The nanobody covered a mostly helical face of its target, a carrier domain-containing protein from Actinomycetes. Methionine and leucine side chains formed a hydrophobic patch there, with glutamates along its rim.

The target sequence was: MTAPWDSAFESILRSVLRTLSDAEPLRADLELAAAGLDSMASVELLLMLEETYGVEIPDELLQPVTFATAGSLWQAVSGLPSAEPRA

The starting nanobody was: EVQLVESGGGLVQPGGSLTLSCAASGFTFSSYLMAWYRQAPGKKRELVAGILRSGRALYMDSVKGRFTISRDNAKNSVYLQMNSLRAEDTAVYYCAAIDPARGEVGYWGQGTLVTVSS

The two are predicted to dock like this:
Amino acid sequence: MTAPWDSAFESILRSVLRTLSDAEPLRADLELAAAGLDSMASVELLLMLEETYGVEIPDELLQPVTFATAGSLWQAVSGLPSAEPRA
Amino acid sequence: EVQLVESGGGLVQPGGSLTLSCAASGFTFSSYLMAWYRQAPGKKRELVAGILRSGRALYMDSVKGRFTISRDNAKNSVYLQMNSLRAEDTAVYYCAAIDPARGEVGYWGQGTLVTVSS
């Protein structure tokens, strides 16, 4: 297990991080702003994460620290309750 | 053939309102995350608002409180209600369909021009 997240999270991040090459590993300590995450990409990312994981990210988590790294973003998303019961 | 057709653009005074519509065909509309983007002359295309399949909406700060995105899956349509319009809202507005599994815009409309002029 080389990453704490699943392939869906990685695909979503790579879709908005336009400067990250396919050859570069998506490490948990990757600084998202340095990899191309701007305010537009952040909202695009929220849309896709909320849709994919069935969560609603609360306003109190919409802080710069949450979006600092891939790891901090995953911690925020993975800690949220699903909008639907799990099967 | 996939089509996204925007309408409702026009000339409006500052402080005015417009409603944009986007009619979709050729794909399973209810399976897509929908969004409105805009591009002002000489600028990059930017996100305005997006709407999840559930109907939950997210907005860029520049339009929050003034614009409302909505969707009607029965009519294969997405809407953008624009209130309190300002000169900086002048742009070509594009409807976009995003496949959440791919994480990128899969389809773009042709655009509808909104001009806000005093």
């Amino acid at each position: 297990m080389t990453a704490p997240w699943d392939s869906a999270f990685e695909s979503i991040l790579r879709s908005v991080l336009r400067t990250l090459s396919d050859a570069e590993p998506l490490r948990a300590d990757l600084e998202l702003a340095a990899a191309g995450l701007d305010s537009m990409a952040s909202v695009e990312l929220l849309l896709m994460l909320e849709e994919t994981y069935g969560v609603e990210i609360p306003d109190e988590l919409l802080q710069p620290v949450t979006f600092a790294t891939a790891g901090s973003l995953w911690q925020a998303v993975s800690g949220l309750p699903s909008a639907e019961p799990r099967a | 053939e996939v089509q996204l057709v925007e309408s409702g653009g026009g000339l409006v005074q500052p402080g005015g309102s417009l409603t944009l519509s986007c009619a979709a065909s050729g794909f399973t509309f209810s399976s897509y995350l929908m969004a409105w983007y805009r591009q002002a002359p000489g600028k990059k295309r930017e996100l305005v608002a997006g709407i999840l399949r559930s109907g939950r909406a997210l907005y860029m700060d520049s339009v929050k409180g003034r614009f409302t995105i909505s969707r009607d899956n029965a009519k294969n349509s997405v809407y953008l209600q624009m209130n309190s319009l300002r000169a900086e809202d002048t742009a070509v507005y594009y409807c976009a369909a995003i496949d959440p599994a791919r994480g990128e815009v899969g389809y773009w409309g042709q655009g509808t021009l909104v001009t806000v002029s005093s």

All structures and outcomes here came from computed predictions of the interface, not from measurements. Numbering is sequential along each chain and follows no antibody scheme.

At the start, the binder's L33, L47, L52, L58 and M60 covered the patch around target M40, V43, L47 and M48. On the rim, binder R53 and R56 formed salt bridges, and binder Y37 hydrogen-bonded to target E44. Each mutant was made from the best design so far, the working design, and compared with it.

The first mutant combined L33G in CDR1 with E104K in CDR3. L33 had rested against target L47 and M48, while E104 had grazed M48. The modelled interface improved, and both mutations were kept. G33 made a backbone hydrogen bond to target E51, binder R53 gained a bond to the E51 backbone, and binder I98 settled against target L47 and E51. K104 made only light contacts, though its charge may have suited this acidic target. Neither mutation could be credited alone.

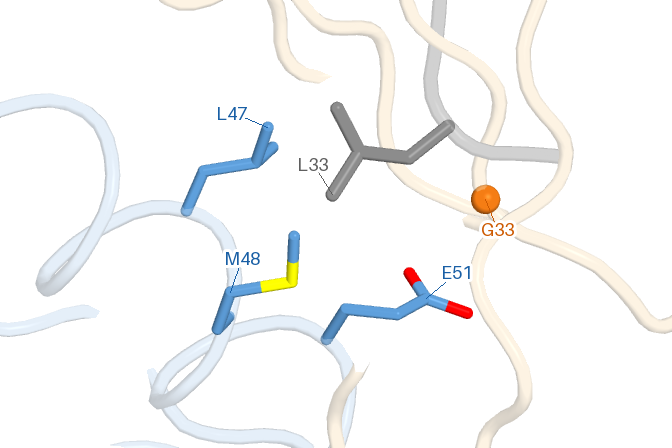
L33G beside target L47, M48 and E51, with the old side chain gray, the new one orange and target residues blue. Throughout, dashed lines are the polar contacts of just the one model drawn; a bond that most other predictions lack is treated as absent in the text.

R56E reversed the charge of a CDR2 arginine that formed salt bridges with target E50 and E56. This mutant was predicted to bind far worse. It had no reliable pose, probably because attraction to two carboxylates had become repulsion.

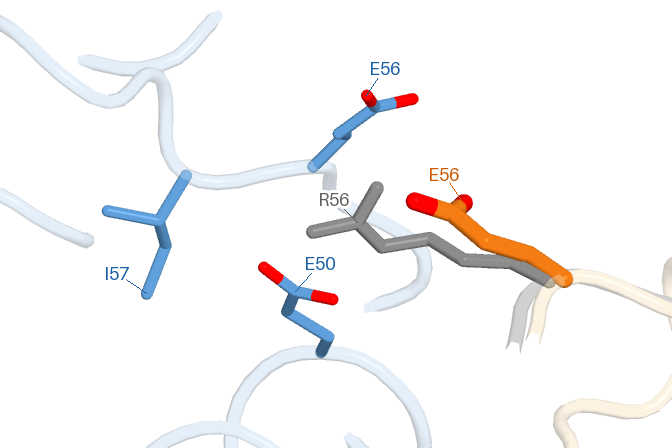
R56E laid onto the earlier design's pose, near target E50, E56 and I57.

G33S added a small polar side chain where glycine had made its backbone bond to target E51. The modelled interface deteriorated sharply, leaving no dependable placement. A hydroxyl may have been poorly accommodated beside the hydrophobic patch.

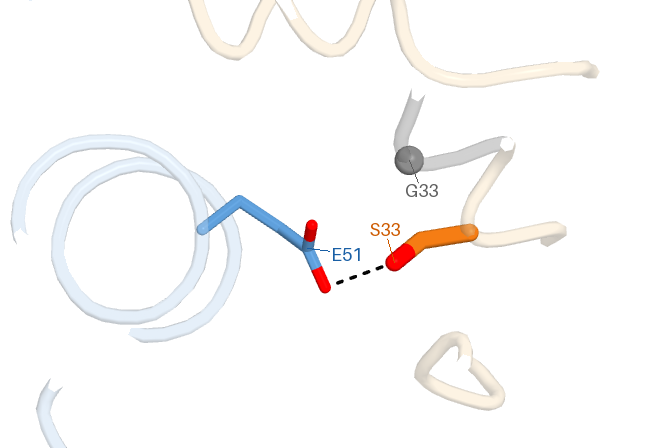
G33S next to target E51.

Y32T replaced a CDR1 tyrosine that only brushed target E51. Predicted binding was essentially unchanged, and the working design kept its tyrosine. Threonine brushed the same glutamate, suggesting that the ring contributed little.

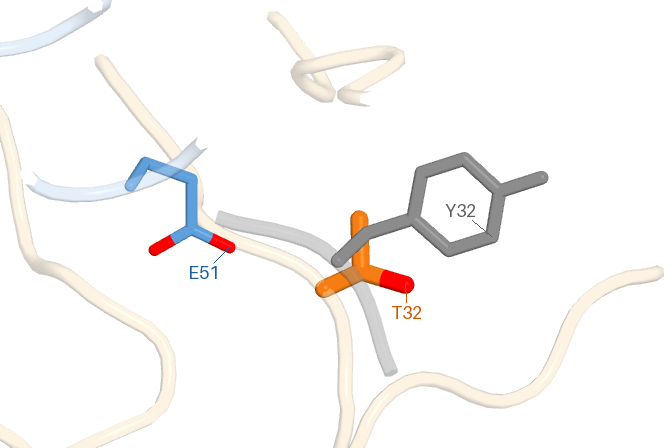
Y32T with target E51.

G33R and L58D came together, altering the glycine bonded to target E51 and a CDR2 leucine lying on target L46 and L47. The pair was predicted to impair binding severely, and no convincing complex emerged. Burying aspartate against leucines would probably be costly, although the arginine could also have been responsible.

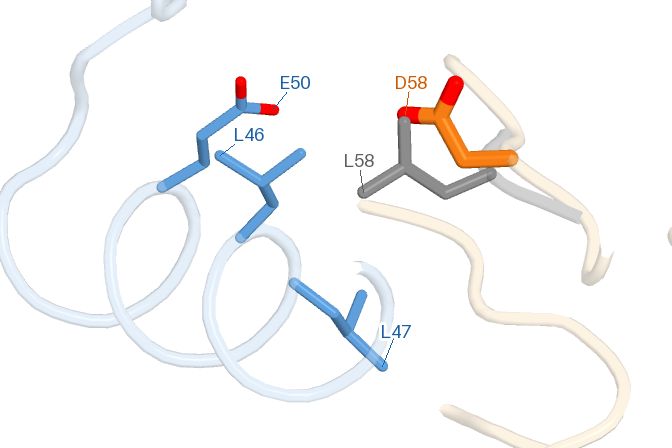
L58D superimposed on the earlier design's pose, by target L46, L47 and E50.

The next mutant carried R53Y and I98V. R53 had held target E51 through a salt bridge, hydrogen bonds and packing, while I98 had contacted target L47, M48 and E51. Predicted binding was worse, and the pose became uncertain. Tyrosine cannot form that salt bridge and valine has less reach than isoleucine, so either loss might have mattered.

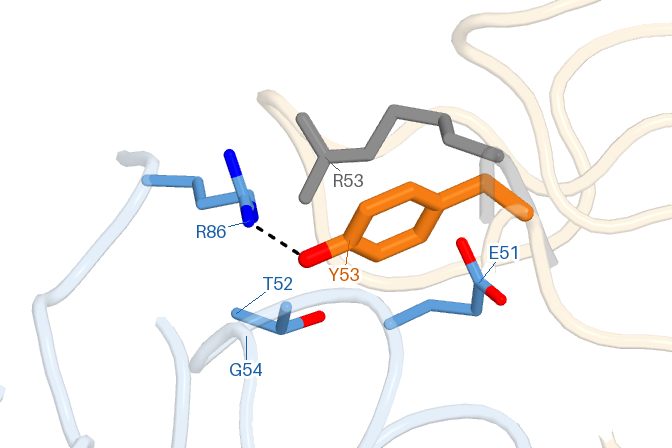
R53Y among target E51, T52, G54 and R86.

G33L was paired with V105I, changing the glycine bonded to target E51 and a CDR3 valine that skimmed target M48. The modelled interface deteriorated. With no trustworthy pose, the contacts offered no explanation, and the two effects could not be separated.

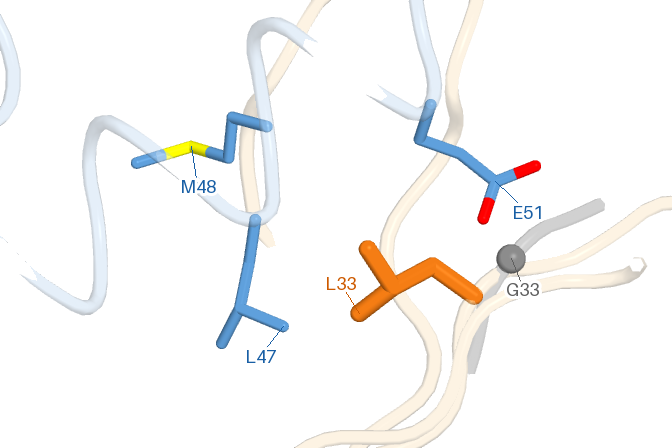
G33L near target L47, M48 and E51.

G33S returned alongside L58F, at the positions contacting target E51 and target L46 and L47, respectively. This combination was predicted to bind much worse and could not be placed with confidence. Serine alone had already produced a large setback, so the result said little about an aromatic ring at binder position 58.

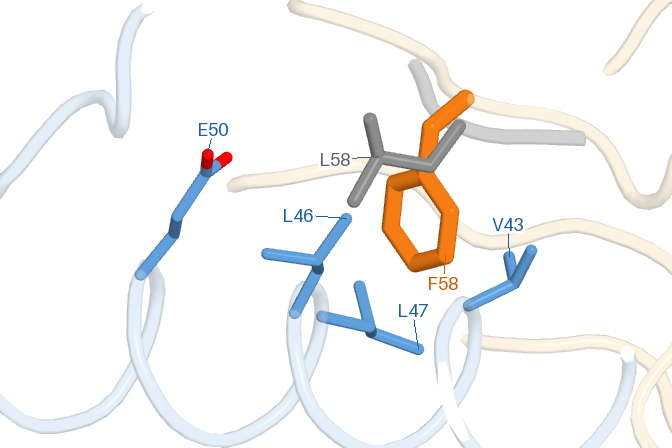
L58F overlaid on the earlier design's pose, with target V43, L46, L47 and E50.

G103P changed a CDR3 glycine in light contact with target I12, S15, M48 and T52. The mutation was predicted to impair binding, and no clear pose remained. Proline restricts the backbone and lacks an amide hydrogen, either of which might have disturbed the loop's approach.

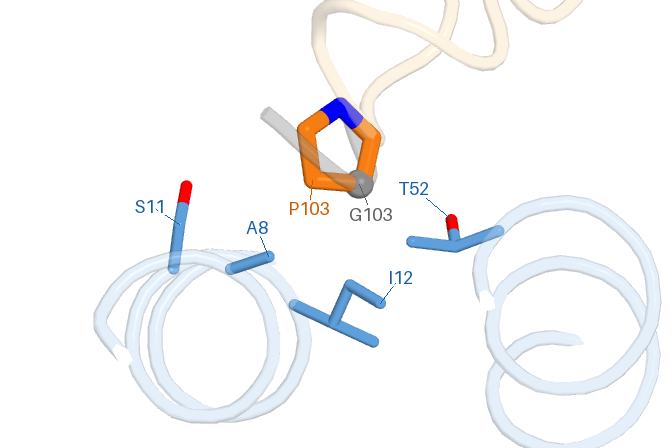
G103P beside target A8, S11, I12 and T52.

In the same loop, P100A replaced a proline that just reached target T52. The mutant was predicted to bind better and became the working design. A100 packed against target E51, perhaps because removing the proline ring let CDR3 settle more closely on the helix.

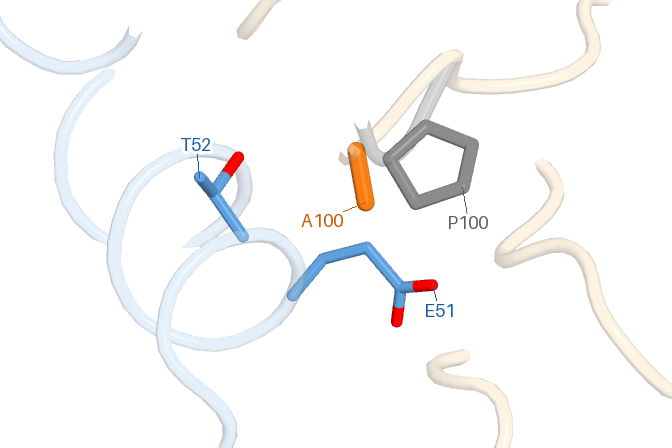
P100A with target E51 and T52.

R53N and L58K then replaced the arginine gripping target E51 and the leucine covering target L46 and L47. Together they made the modelled interface deteriorate greatly, with no credible placement. The likely costs were a lost salt bridge and a charge on hydrophobic surface, in unknown proportions.

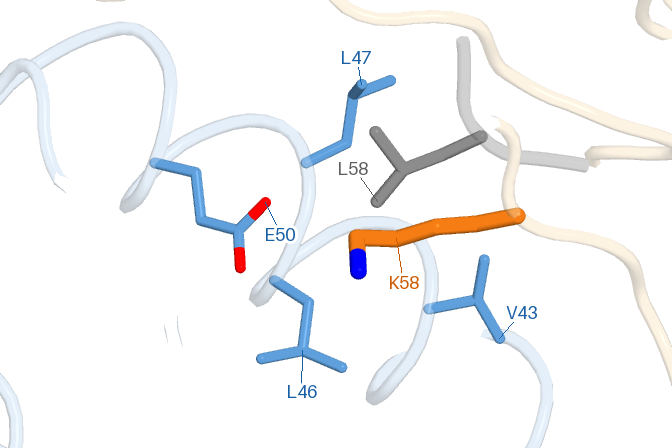
L58K near target V43, L46, L47 and E50.

A100P and K104E restored two starting residues, where alanine had leaned on target E51 and lysine had grazed target S11 and M48. The mutant was predicted to bind worse. P100 made only a glancing contact with target T52, while E104 kept the lysine's faint contacts. The lost packing pointed to proline, in line with the earlier single mutation, but a charge effect remained possible.

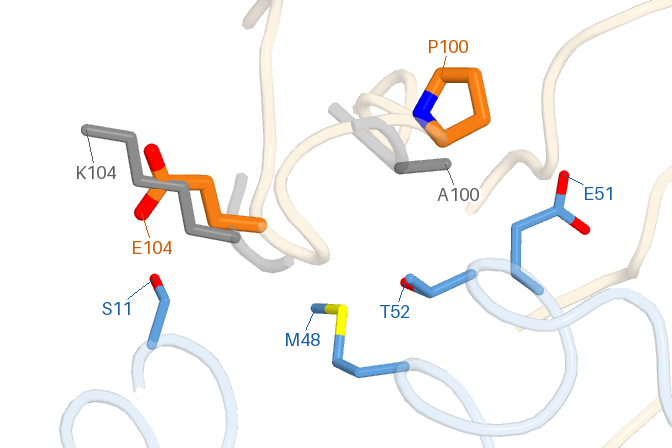
A100P and K104E with target S11, M48, E51 and T52.

A35Y put a large ring in place of an alanine that scarcely reached target L47. It was predicted to impair binding heavily. No reliable pose was found, and I suspected that tyrosine was too bulky for the space beside the target helix.

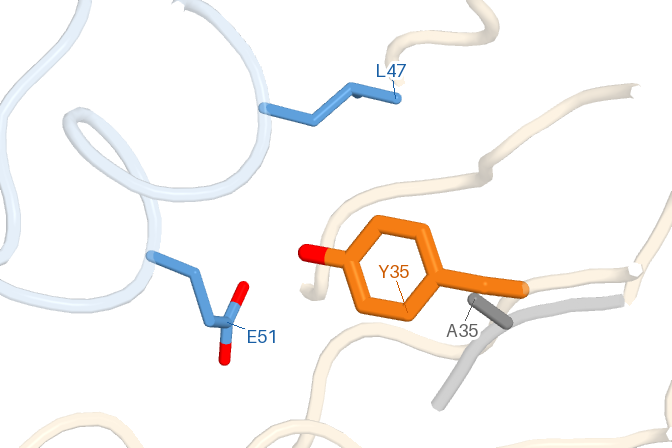
A35Y beside target L47 and E51.

A35H changed that same alanine near target L47, together with L52N at a CDR2 leucine packed against target E50 and E51. The modelled interface deteriorated, though a pose survived. H35 lay against target L47 and M48, but binder I98 lost its packing on target L47, and N52 only skimmed the two glutamates. Histidine may have displaced a neighbour while asparagine covered less surface, so the new contacts brought no net gain.

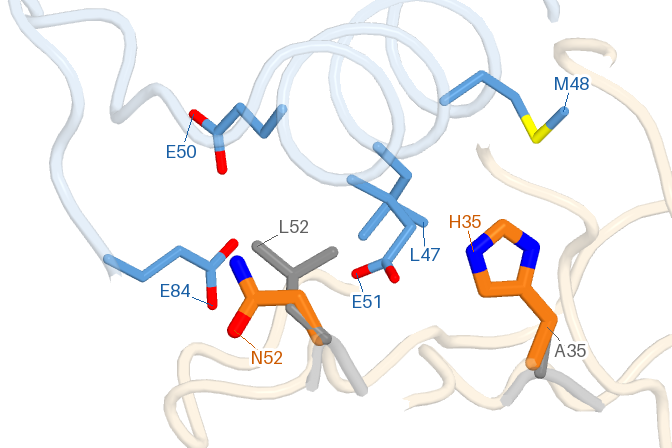
L52N and A35H among target L47, M48, E50, E51 and E84.

G33L was next combined with G106A. G33 still had its backbone bond to target E51, whereas G106 in CDR3 had no consistent target contact. This mutant was predicted to bind far better, and both mutations entered the working design.

L33 now packed against target L47, M48 and E51. Binder L47 gained packing on target M40, binder L52 on target L47, and binder A100 on target M48. In exchange, binder Y37 and E46 lost packing on target E44 and M40, respectively, and binder R53 lost its bond to the target E51 backbone. Fuller coverage of the hydrophobic patch plausibly outweighed those losses. A106 still made no steady contact, so any contribution was probably through loop shape. Since leucine had fared worse alongside V105I and P100, its value appeared to depend on CDR3.

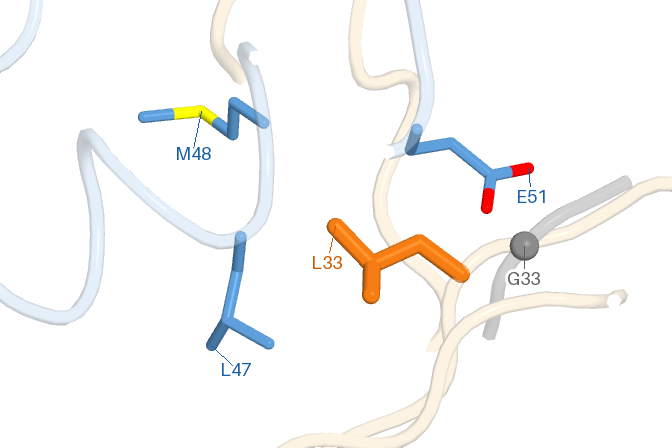
G33L with target L47, M48 and E51.

R56L placed a neutral side chain where arginine paired with target E50 and E56. Predicted binding became much worse, with no well-defined pose. Taken with R56E, this suggested that avoiding repulsion was not enough and that the positive charge itself mattered.

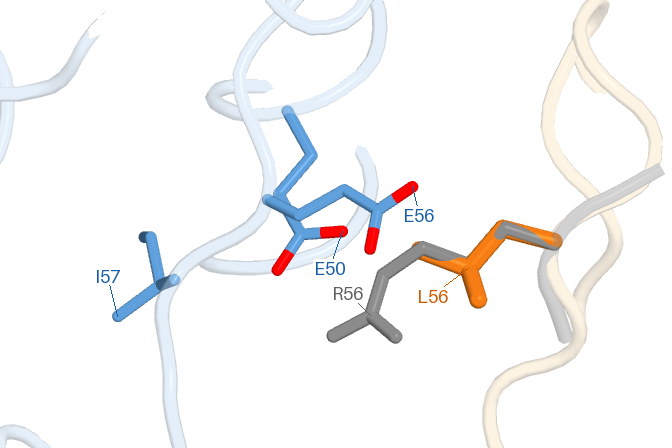
R56L laid onto the earlier design's pose, by target E50, E56 and I57.

A100P was tried alone, at an alanine now nestled against target M48 and E51. The modelled interface deteriorated sharply. Proline kept the E51 contact but not the packing on M48, while binder L33 lost its packing on target E51 and binder A101 its backbone hydrogen bond to target T52. The ring probably constrained the loop enough to disturb its neighbours.

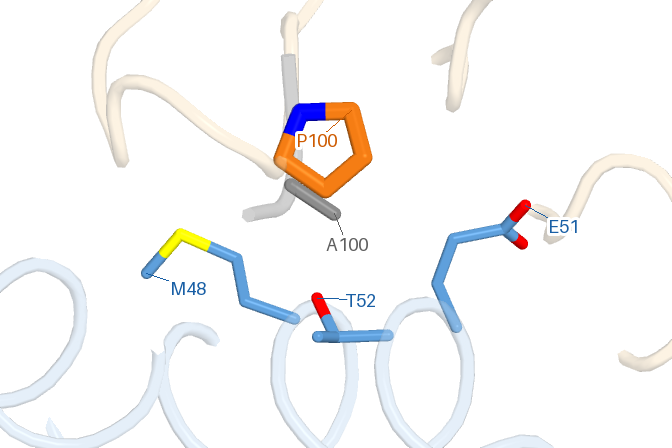
A100P beside target M48, E51 and T52.

The best design overall was the one produced by G33L with G106A. With leucine restored at position 33, it differed from the start only by P100A, E104K and G106A. It was predicted to bind far better than the starting nanobody, and its interface was modelled with confidence.

Its sequence was: EVQLVESGGGLVQPGGSLTLSCAASGFTFSSYLMAWYRQAPGKKRELVAGILRSGRALYMDSVKGRFTISRDNAKNSVYLQMNSLRAEDTAVYYCAAIDAARGKVAYWGQGTLVTVSS

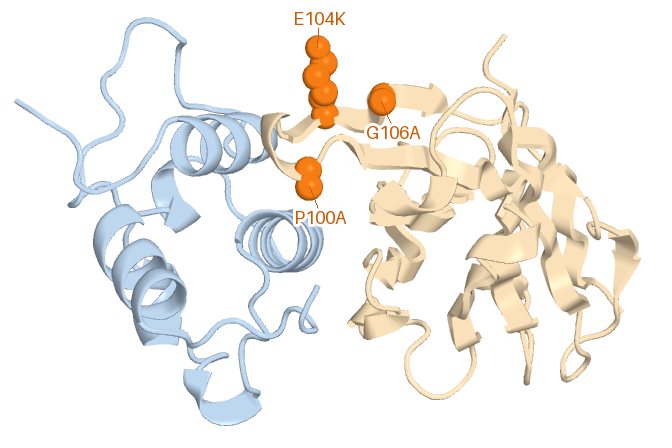
The whole final complex, with the target pale blue, the binder pale orange and side chains that differ from the start as orange spheres.

The predictions favored a binder with a hydrophobic centre and a positively charged edge. Binder L33, L47, L52, L58, M60 and I98 covered the patch formed by target M40, V43, L46, L47 and M48. Around it, binder R56 paired with target E50 and E56, binder R53 with target E51 and E84, and binder Y37 hydrogen-bonded to target E44. The case for R56 was the clearest, because L52, R53 and L58 were changed only in combinations and the framework contacts were never mutated.

In CDR3, the models preferred alanine at 100, against target M48 and E51, with backbone hydrogen bonds from binder A101 to target T52 and from binder G103 to target S15. K104 and A106 arrived in favorable pairs, but neither was tested alone. The predictions argued against proline at binder positions 100 and 103, serine at 33, tyrosine at 35 and loss of the arginine at 56, and less directly against a charge at 58 or loss of the arginine at 53.